Designing a minibinder against a BrnT family toxin

The target is a bacterial toxin of the BrnT family.

Target sequence: MSFEWDEVKRTTNLAKHGIDFLDVPEIFTGPMVVGPDVRNDYGESRKIGFGFIRGRLMAVVFTERARVIRIISARKANTREEARYKKAFEDKLGNN

Starting binder sequence: HKKSFIELWFEFIKAIGKRPPDYERALKILEEMIEVAPSSKARRYIEDLYPQYREKYIEALKAQ

A model of the two together, with the target as the first chain:
């Protein structure tokens, strides 16, 4: 698995959110909750993943093609997204 | 007052997110999670993680 991104977007994401795309691959090595972007009508399928970078819950928008993950954006998850992560985790594991 | 399974999950994540990662604490938290797991699926999920993080702990000790 390899990772790619637009260097201009890496720079703006770091300036806006304080998160460098160089650190984002870590999210894919740990536990994630991934949701598809089913409203992508333009032939591009984006996914949003919620997982952890250095112990913080992050939201990462990405696409995946073959064995390459393209990182589109990354930011801290907000309070509503954290609650949704908790519920998704509990639902997946608490009902069996 | 005992911590819930989800509270322990976030403490586990905090432990492995430290630099350097606190694998010793992380493994103790996983043991607690097994004890309080709300379902067999939750317990099995944590049991599968435990050996992976034990390996990470051993490798971290070698790097010191």
């Amino acid at each position: 698995m390899s990772f790619e991104w637009d260097e201009v977007k890496r720079t703006t994401n770091l300036a806006k959110h304080g998160i460098d795309f160089l650190d984002v691959p870590e999210i894919f090595t740990g536990p994630m909750v991934v949701g598809p972007d089913v409203r992508n009508d333009y032939g591009e399928s984006r996914k949003i993943g919620f997982g952890f970078i250095r112990g913080r819950l992050m939201a990462v928008v990405f696409t995946e093609r073959a064995r390459v993950i393209r990182i589109i954006s990354a930011r801290k998850a907000n309070t509503r997204e954290e609650a949704r992560y908790k519920k998704a985790f509990e639902d997946k594991l608490g009902n069996n | 007052h005992k911590k819930s399974f989800i509270e322990l999950w976030f403490e586990f994540i905090k432990a492995i997110g430290k630099r350097p990662p606190d694998y010793e604490r992380a493994l103790k938290i996983l043991e607690e999670m097994i004890e309080v797991a709300p379902s067999s699926k939750a317990r099995r999920y944590i049991e599968d993680l435990y050996p992976q993080y034990r390996e990470k702990y051993i490798e971290a000790l070698k790097a010191q």

All structures and binding effects described here are predicted by computation, and none is measured in a laboratory.

The first variant, V36A, shortens a valine in the binder's second helix. The starting design, which serves as the baseline, has no reliable placement on the target, so Val36 has no assignable contacts. The substitution is predicted to be harmless but brings no gain, and it is not kept. With Ala36 the placement is still uncertain.

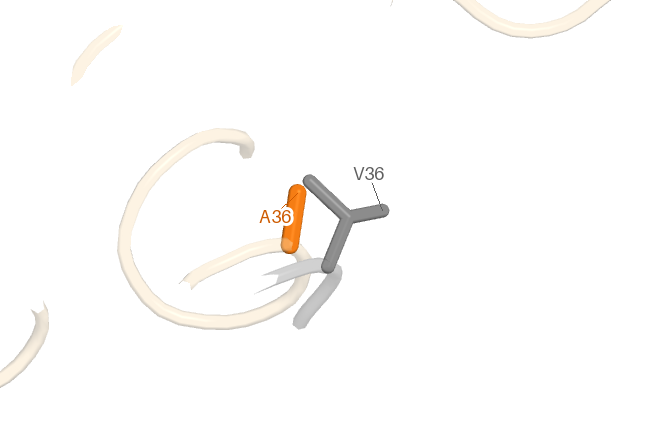
The V36A site, with no target residue near enough to draw; close-ups show the old side chain in gray, the new one in orange and any target residues in blue. The close-ups each come from a single predicted structure, whose polar contacts are dashed; the text counts only contacts that most of the models share.

W9L exchanges a tryptophan in the binder's first helix, its partners likewise undefined, for leucine. The predicted effect is negative, and Trp9 stays. The variant has no dependable binding mode either, so the loss of a broad aromatic surface is only a possible explanation.

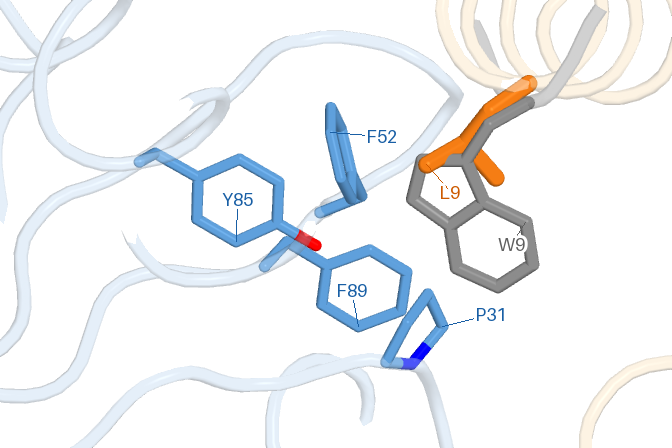
W9L beside target residues Pro31, Phe52, Tyr85 and Phe89.

One turn earlier in that helix, F5T puts a small polar threonine in place of Phe5. This is expected to hurt, and the baseline stands. Neither residue has trustworthy contacts, although threonine generally offers less nonpolar surface and is less at home in a helix.

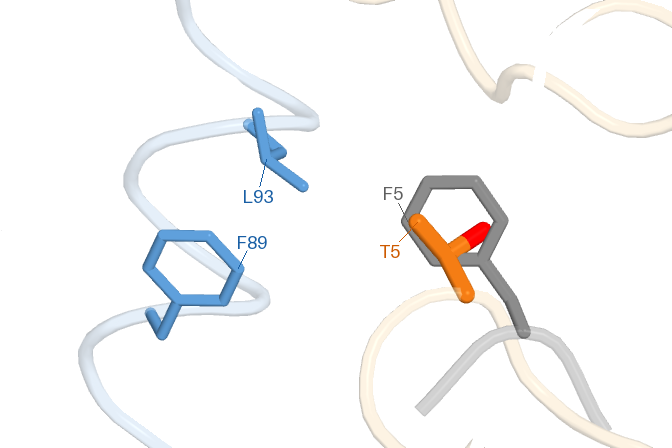
F5T with target residues Phe89 and Leu93.

F10R replaces the ring of Phe10, also in the first helix, with a flexible, positively charged side chain. The substitution is predicted to be harmful and is dropped. The complex remains ill defined, so no particular contact accounts for the result.

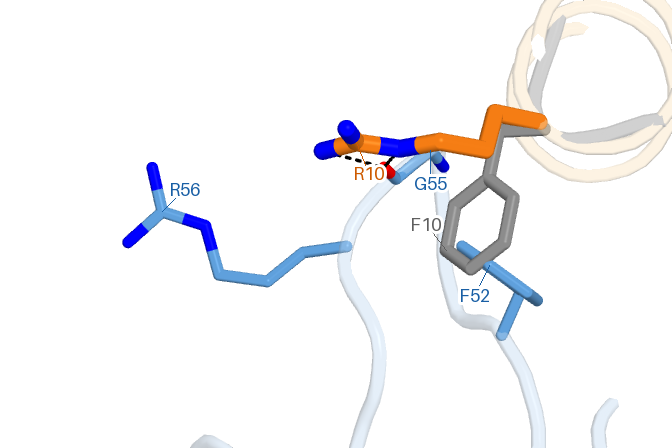
F10R near target residues Phe52, Gly55 and Arg56, with the old binder superimposed on the variant's pose.

In I6E, the nonpolar Ile6 of the first helix becomes a negatively charged glutamate. The effect on predicted binding is negative, and isoleucine is retained. The position may prefer a hydrocarbon side chain, but without a settled placement the contacts cannot confirm this.

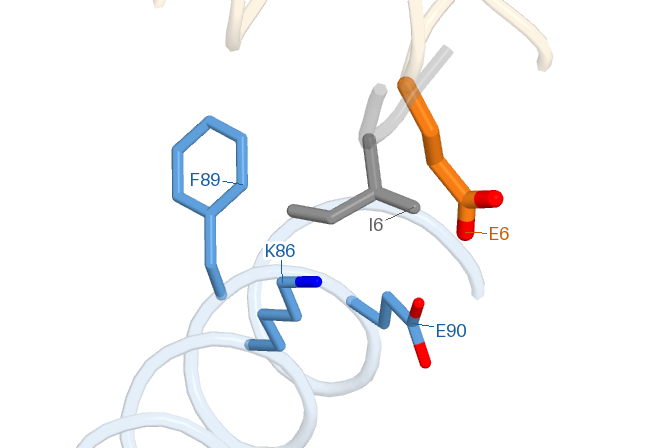
I6E among target residues Lys86, Phe89 and Glu90.

I13Y introduces tyrosine farther along the first helix, where Ile13 has no established partner. It is predicted to be very helpful, and the variant becomes the baseline. The binder now adopts a well-defined position, with Tyr13 resting against Phe52 on a strand of the target. Contact between the two aromatic rings plausibly supplies an anchor that the shorter, branched isoleucine could not.

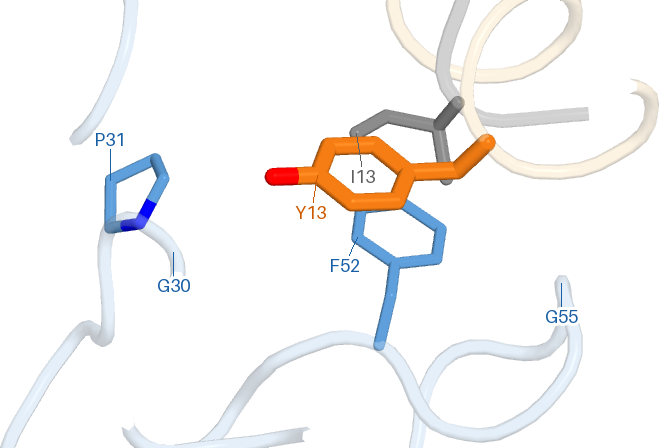
I13Y with target residues Gly30, Pro31, Phe52 and Gly55.

I6Q places glutamine where the new baseline's Ile6 lies against Lys86 and Phe89 of a target helix. The predicted effect is strongly negative, and the substitution is discarded. The binder loses its defined placement. Since glutamate and neutral glutamine both fare poorly, charge alone is an unlikely cause; the target's phenyl ring and the hydrocarbon stem of its lysine probably call for a nonpolar partner.

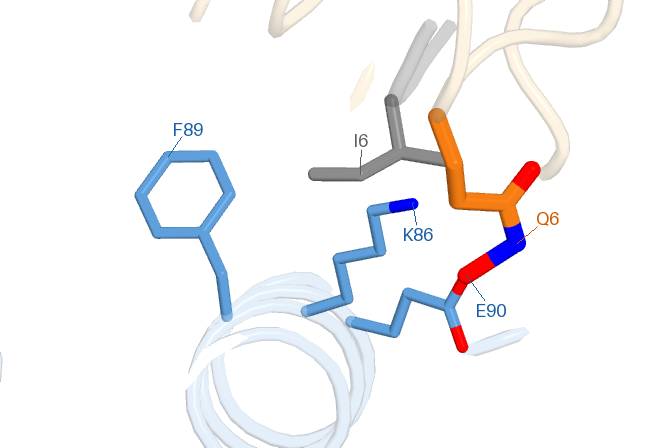
I6Q alongside target residues Lys86, Phe89 and Glu90.

W9F reduces the ring system of binder Trp9, which touches target Pro31 and Phe89 and forms a hydrogen bond with target Tyr85. The change is predicted to be harmless, though with no advantage the baseline keeps tryptophan. Phe9 preserves the packing without the hydrogen bond. Elsewhere, binder Tyr13 reaches target Pro31, while binder Phe5 parts from target Phe89. The hydrogen bond thus appears dispensable. The earlier leucine result suggests that a ring matters more, although that comparison was made on the starting design.

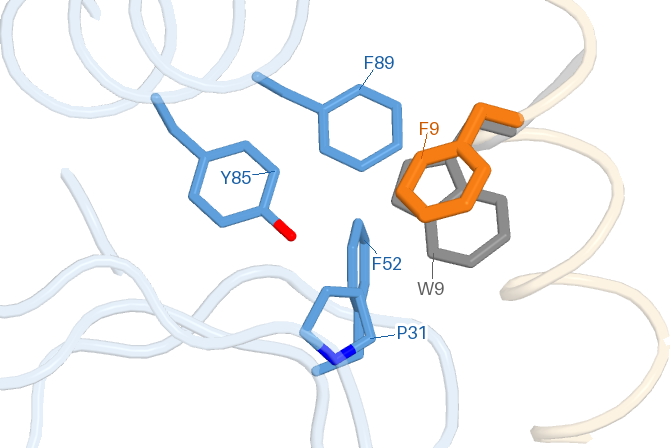
W9F surrounded by target residues Pro31, Phe52, Tyr85 and Phe89.

F10L alters binder Phe10, which nestles between the target's strand residues Phe52 and Leu57 and its helical residues Glu82, Tyr85 and Lys86. This is expected to hurt badly, and Phe10 remains. With leucine, no reliable binding mode emerges. Nonpolar character alone seems insufficient, probably because the site needs the reach and flat face of a phenyl ring.

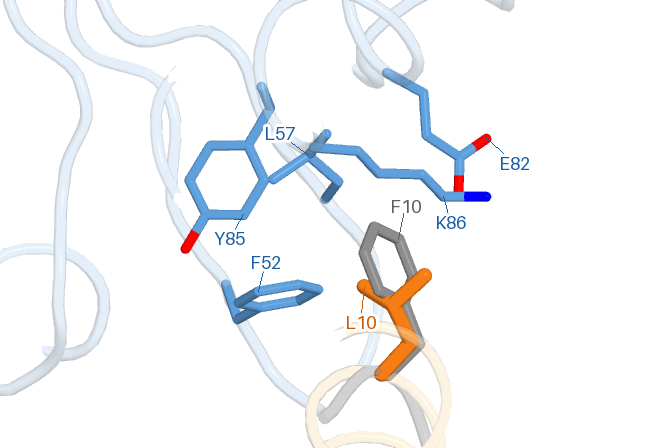
F10L amid target residues Phe52, Leu57, Glu82, Tyr85 and Lys86.

In the binder's third helix, Y45R substitutes arginine for a tyrosine that leans on target Phe89 and Leu93. The substitution is predicted to be very harmful and is set aside. The binder's position becomes uncertain, presumably because a flexible, charged side chain is a poor cover for these nonpolar residues.

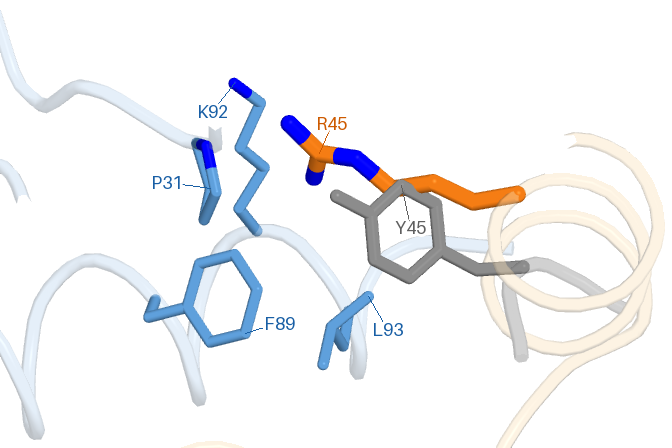
Y45R with target residues Pro31, Phe89, Lys92 and Leu93.

F10S puts a small serine in place of the binder ring that spans target Phe52, Leu57, Glu82, Tyr85 and Lys86. A large negative effect is predicted, leaving the baseline unchanged. The complex is no longer well defined, and serine probably leaves most of the site empty. The arginine, leucine and serine variants all point to a preference for phenylalanine here.

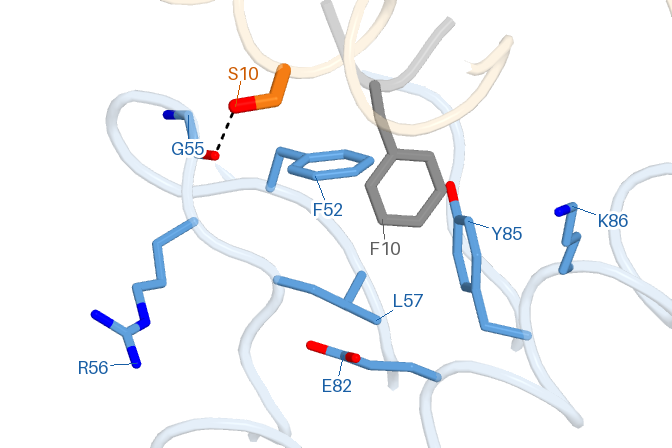
F10S with nearby target residues, including Phe52, Leu57, Glu82, Tyr85 and Lys86.

R19E reverses a charge in the loop after the binder's first helix. Arg19 forms a salt bridge with target Glu26 and lies against target Arg54, despite their like charges. The reversal is expected to hurt and is not adopted. Glu19 makes no lasting contact with the target, and binder Phe5 loses its contact with target Leu93. Glutamate might seem a natural partner for Arg54, but the existing salt bridge and packing apparently outweigh the repulsion between the arginines, and Glu26 may push the new acid away.

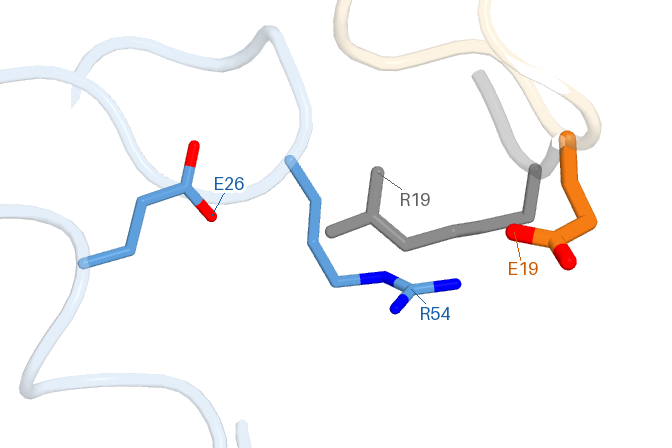
R19E with target residues Glu26 and Arg54.

Y45W enlarges the binder's aromatic side chain that meets target Phe89 and Leu93. The predicted effect is strongly negative, so tyrosine stays. Trp45 keeps both partners and adds target Pro31, while binder Ser39 gains a contact with target Asn96. These contacts do not explain the result. The larger ring may fit awkwardly, and touching more of the target is no guarantee of better predicted binding.

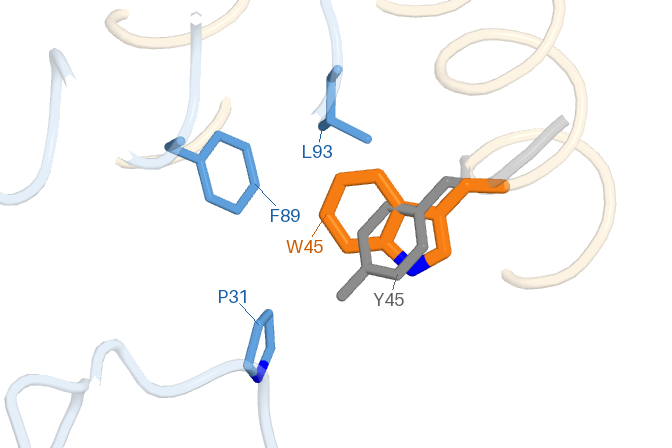
Y45W beside target residues Pro31, Phe89 and Leu93.

Y45I offers the same target pair, Phe89 and Leu93, a branched aliphatic side chain in place of tyrosine. It is predicted to be very harmful and is not carried forward. Ile45 only grazes Leu93. Binder Trp9 and Tyr13 pick up target Phe52 and Pro31, respectively, but Trp9 loses its hydrogen bond to target Tyr85, and binder Phe5 leaves Phe89. Isoleucine is probably too short. Taken with the arginine and tryptophan results, this suggests a site closely matched to tyrosine's size and shape.

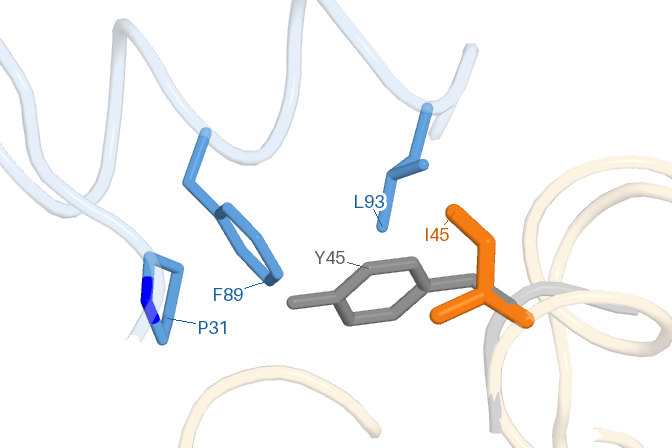
Y45I beside target residues Pro31, Phe89 and Leu93.

A42Y adds a large ring to the binder's third helix, where the methyl group of Ala42 meets target Leu93. This is expected to hurt severely, and alanine is kept. The variant cannot be placed on the target with confidence. The two helices likely approach too closely here to leave room for tyrosine.

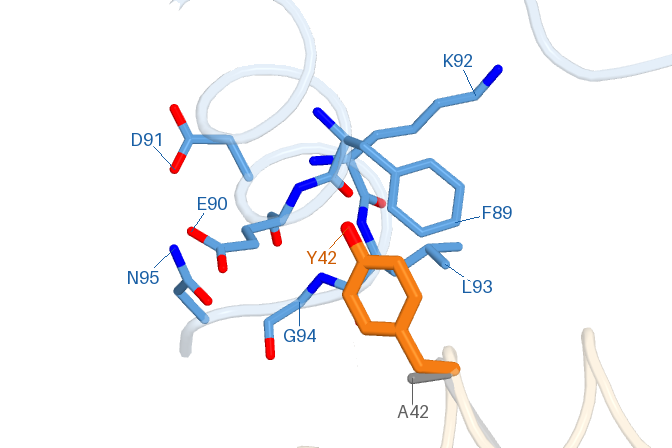
A42Y superimposed on the baseline's pose, with target residues Phe89 through Asn95.

Y13H swaps binder Tyr13, the partner of target Phe52, for the smaller ring of histidine. The predicted effect is positive, and this variant becomes the baseline. His13 still sits against Phe52, while binder Phe5 gives up its contact with target Phe89, so the contacts offer no clear reason for the gain. One reading of the isoleucine, tyrosine and histidine series is that the site favors a flat ring and accommodates a compact one more easily.

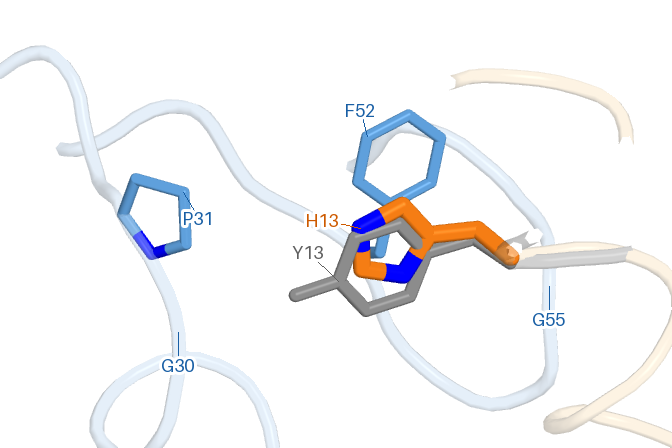
Y13H with target residues Gly30, Pro31, Phe52 and Gly55.

K41D puts a short acidic residue near the start of the binder's third helix. Lys41 donates a hydrogen bond to the backbone of target Lys92 and lies along target Leu93. The substitution is predicted to be harmful, and lysine remains. Asp41 lacks the hydrogen bond and merely brushes Leu93. New contacts from binder Phe5 to target Phe89 and from binder Ser39 to target Asn96 evidently do not compensate. Lysine's length and positive charge probably suit the end of the target helix, where exposed backbone carbonyls would disfavor an acid.

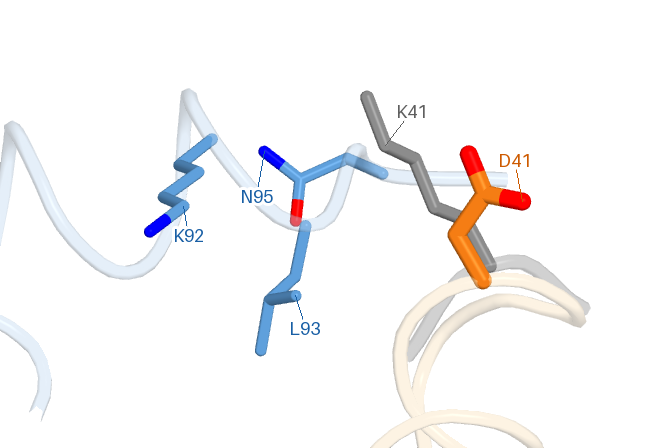
K41D near target residues Lys92, Leu93 and Asn95.

K62A trims a lysine at the far end of the binder's third helix that has no persistent contact with the target. The predicted effect is neutral, and the baseline is unchanged. Ala62 also stays clear of the interface, which likely explains the indifference.

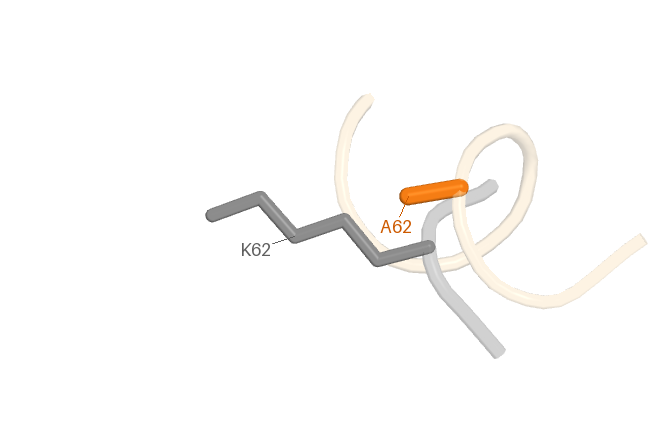
The K62A site, with no target residue close enough to be shown.

V36I slightly enlarges Val36 in the binder's second helix, a residue with no regular partner on the target. It is expected neither to help nor to hurt, and valine is retained. Ile36 finds no partner either, although binder Phe5 regains its contact with target Phe89. Together with the alanine variant, this suggests a tolerant position outside the binding surface.

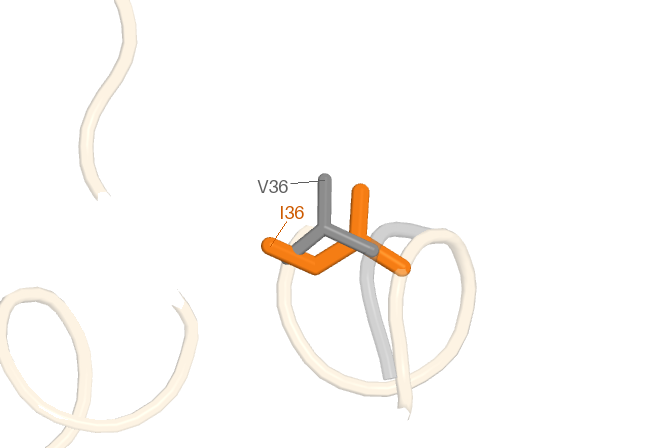
The V36I site, with no target residue within drawing distance.

The best design overall is the baseline carrying His13. It differs from the start only by I13H, reached by way of tyrosine, yet its predicted binding is far better and its modelled interface is well defined.

Final binder sequence: HKKSFIELWFEFHKAIGKRPPDYERALKILEEMIEVAPSSKARRYIEDLYPQYREKYIEALKAQ

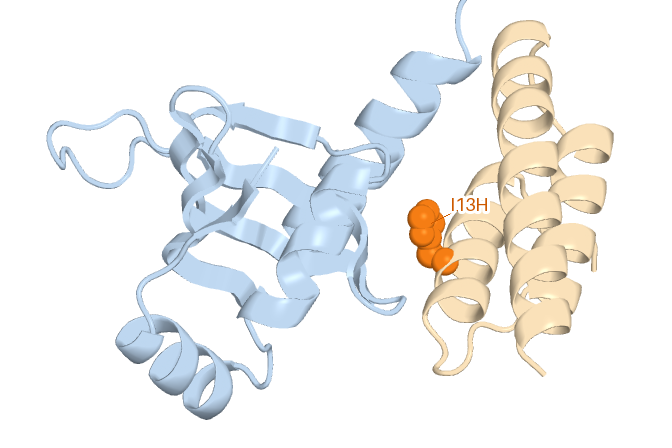
The whole final complex, with the target in pale blue, the binder in pale orange and the side chain changed by I13H as orange spheres.

The predictions favor a binder that covers the target's nonpolar surface around Pro31, Phe52, Tyr85, Phe89 and Leu93 with closely fitted side chains. On the binder's first helix, this means a ring at position 13 against target Phe52, with histidine ahead of tyrosine, along with phenylalanine at 10, tryptophan or phenylalanine at 9, and nonpolar residues such as Phe5 and Ile6. On the third helix, it means a small residue at 42 against target Leu93 and tyrosine at 45 against Phe89 and Leu93. At the edges, binder Arg19 pairs with target Glu26, and binder Lys41 and Ser39 form hydrogen bonds to the backbone of target Lys92 and Leu93, respectively, though no variant tests Ser39.

The predictions disfavor polar replacements at binder positions 5, 6 and 10, aliphatic stand-ins for the rings at 9, 10 and 45, arginine at 45, much added bulk at 42 or 45, and acids at 19 or 41. Positions 36 and 62 tolerate the substitutions tried but offer no predicted gain.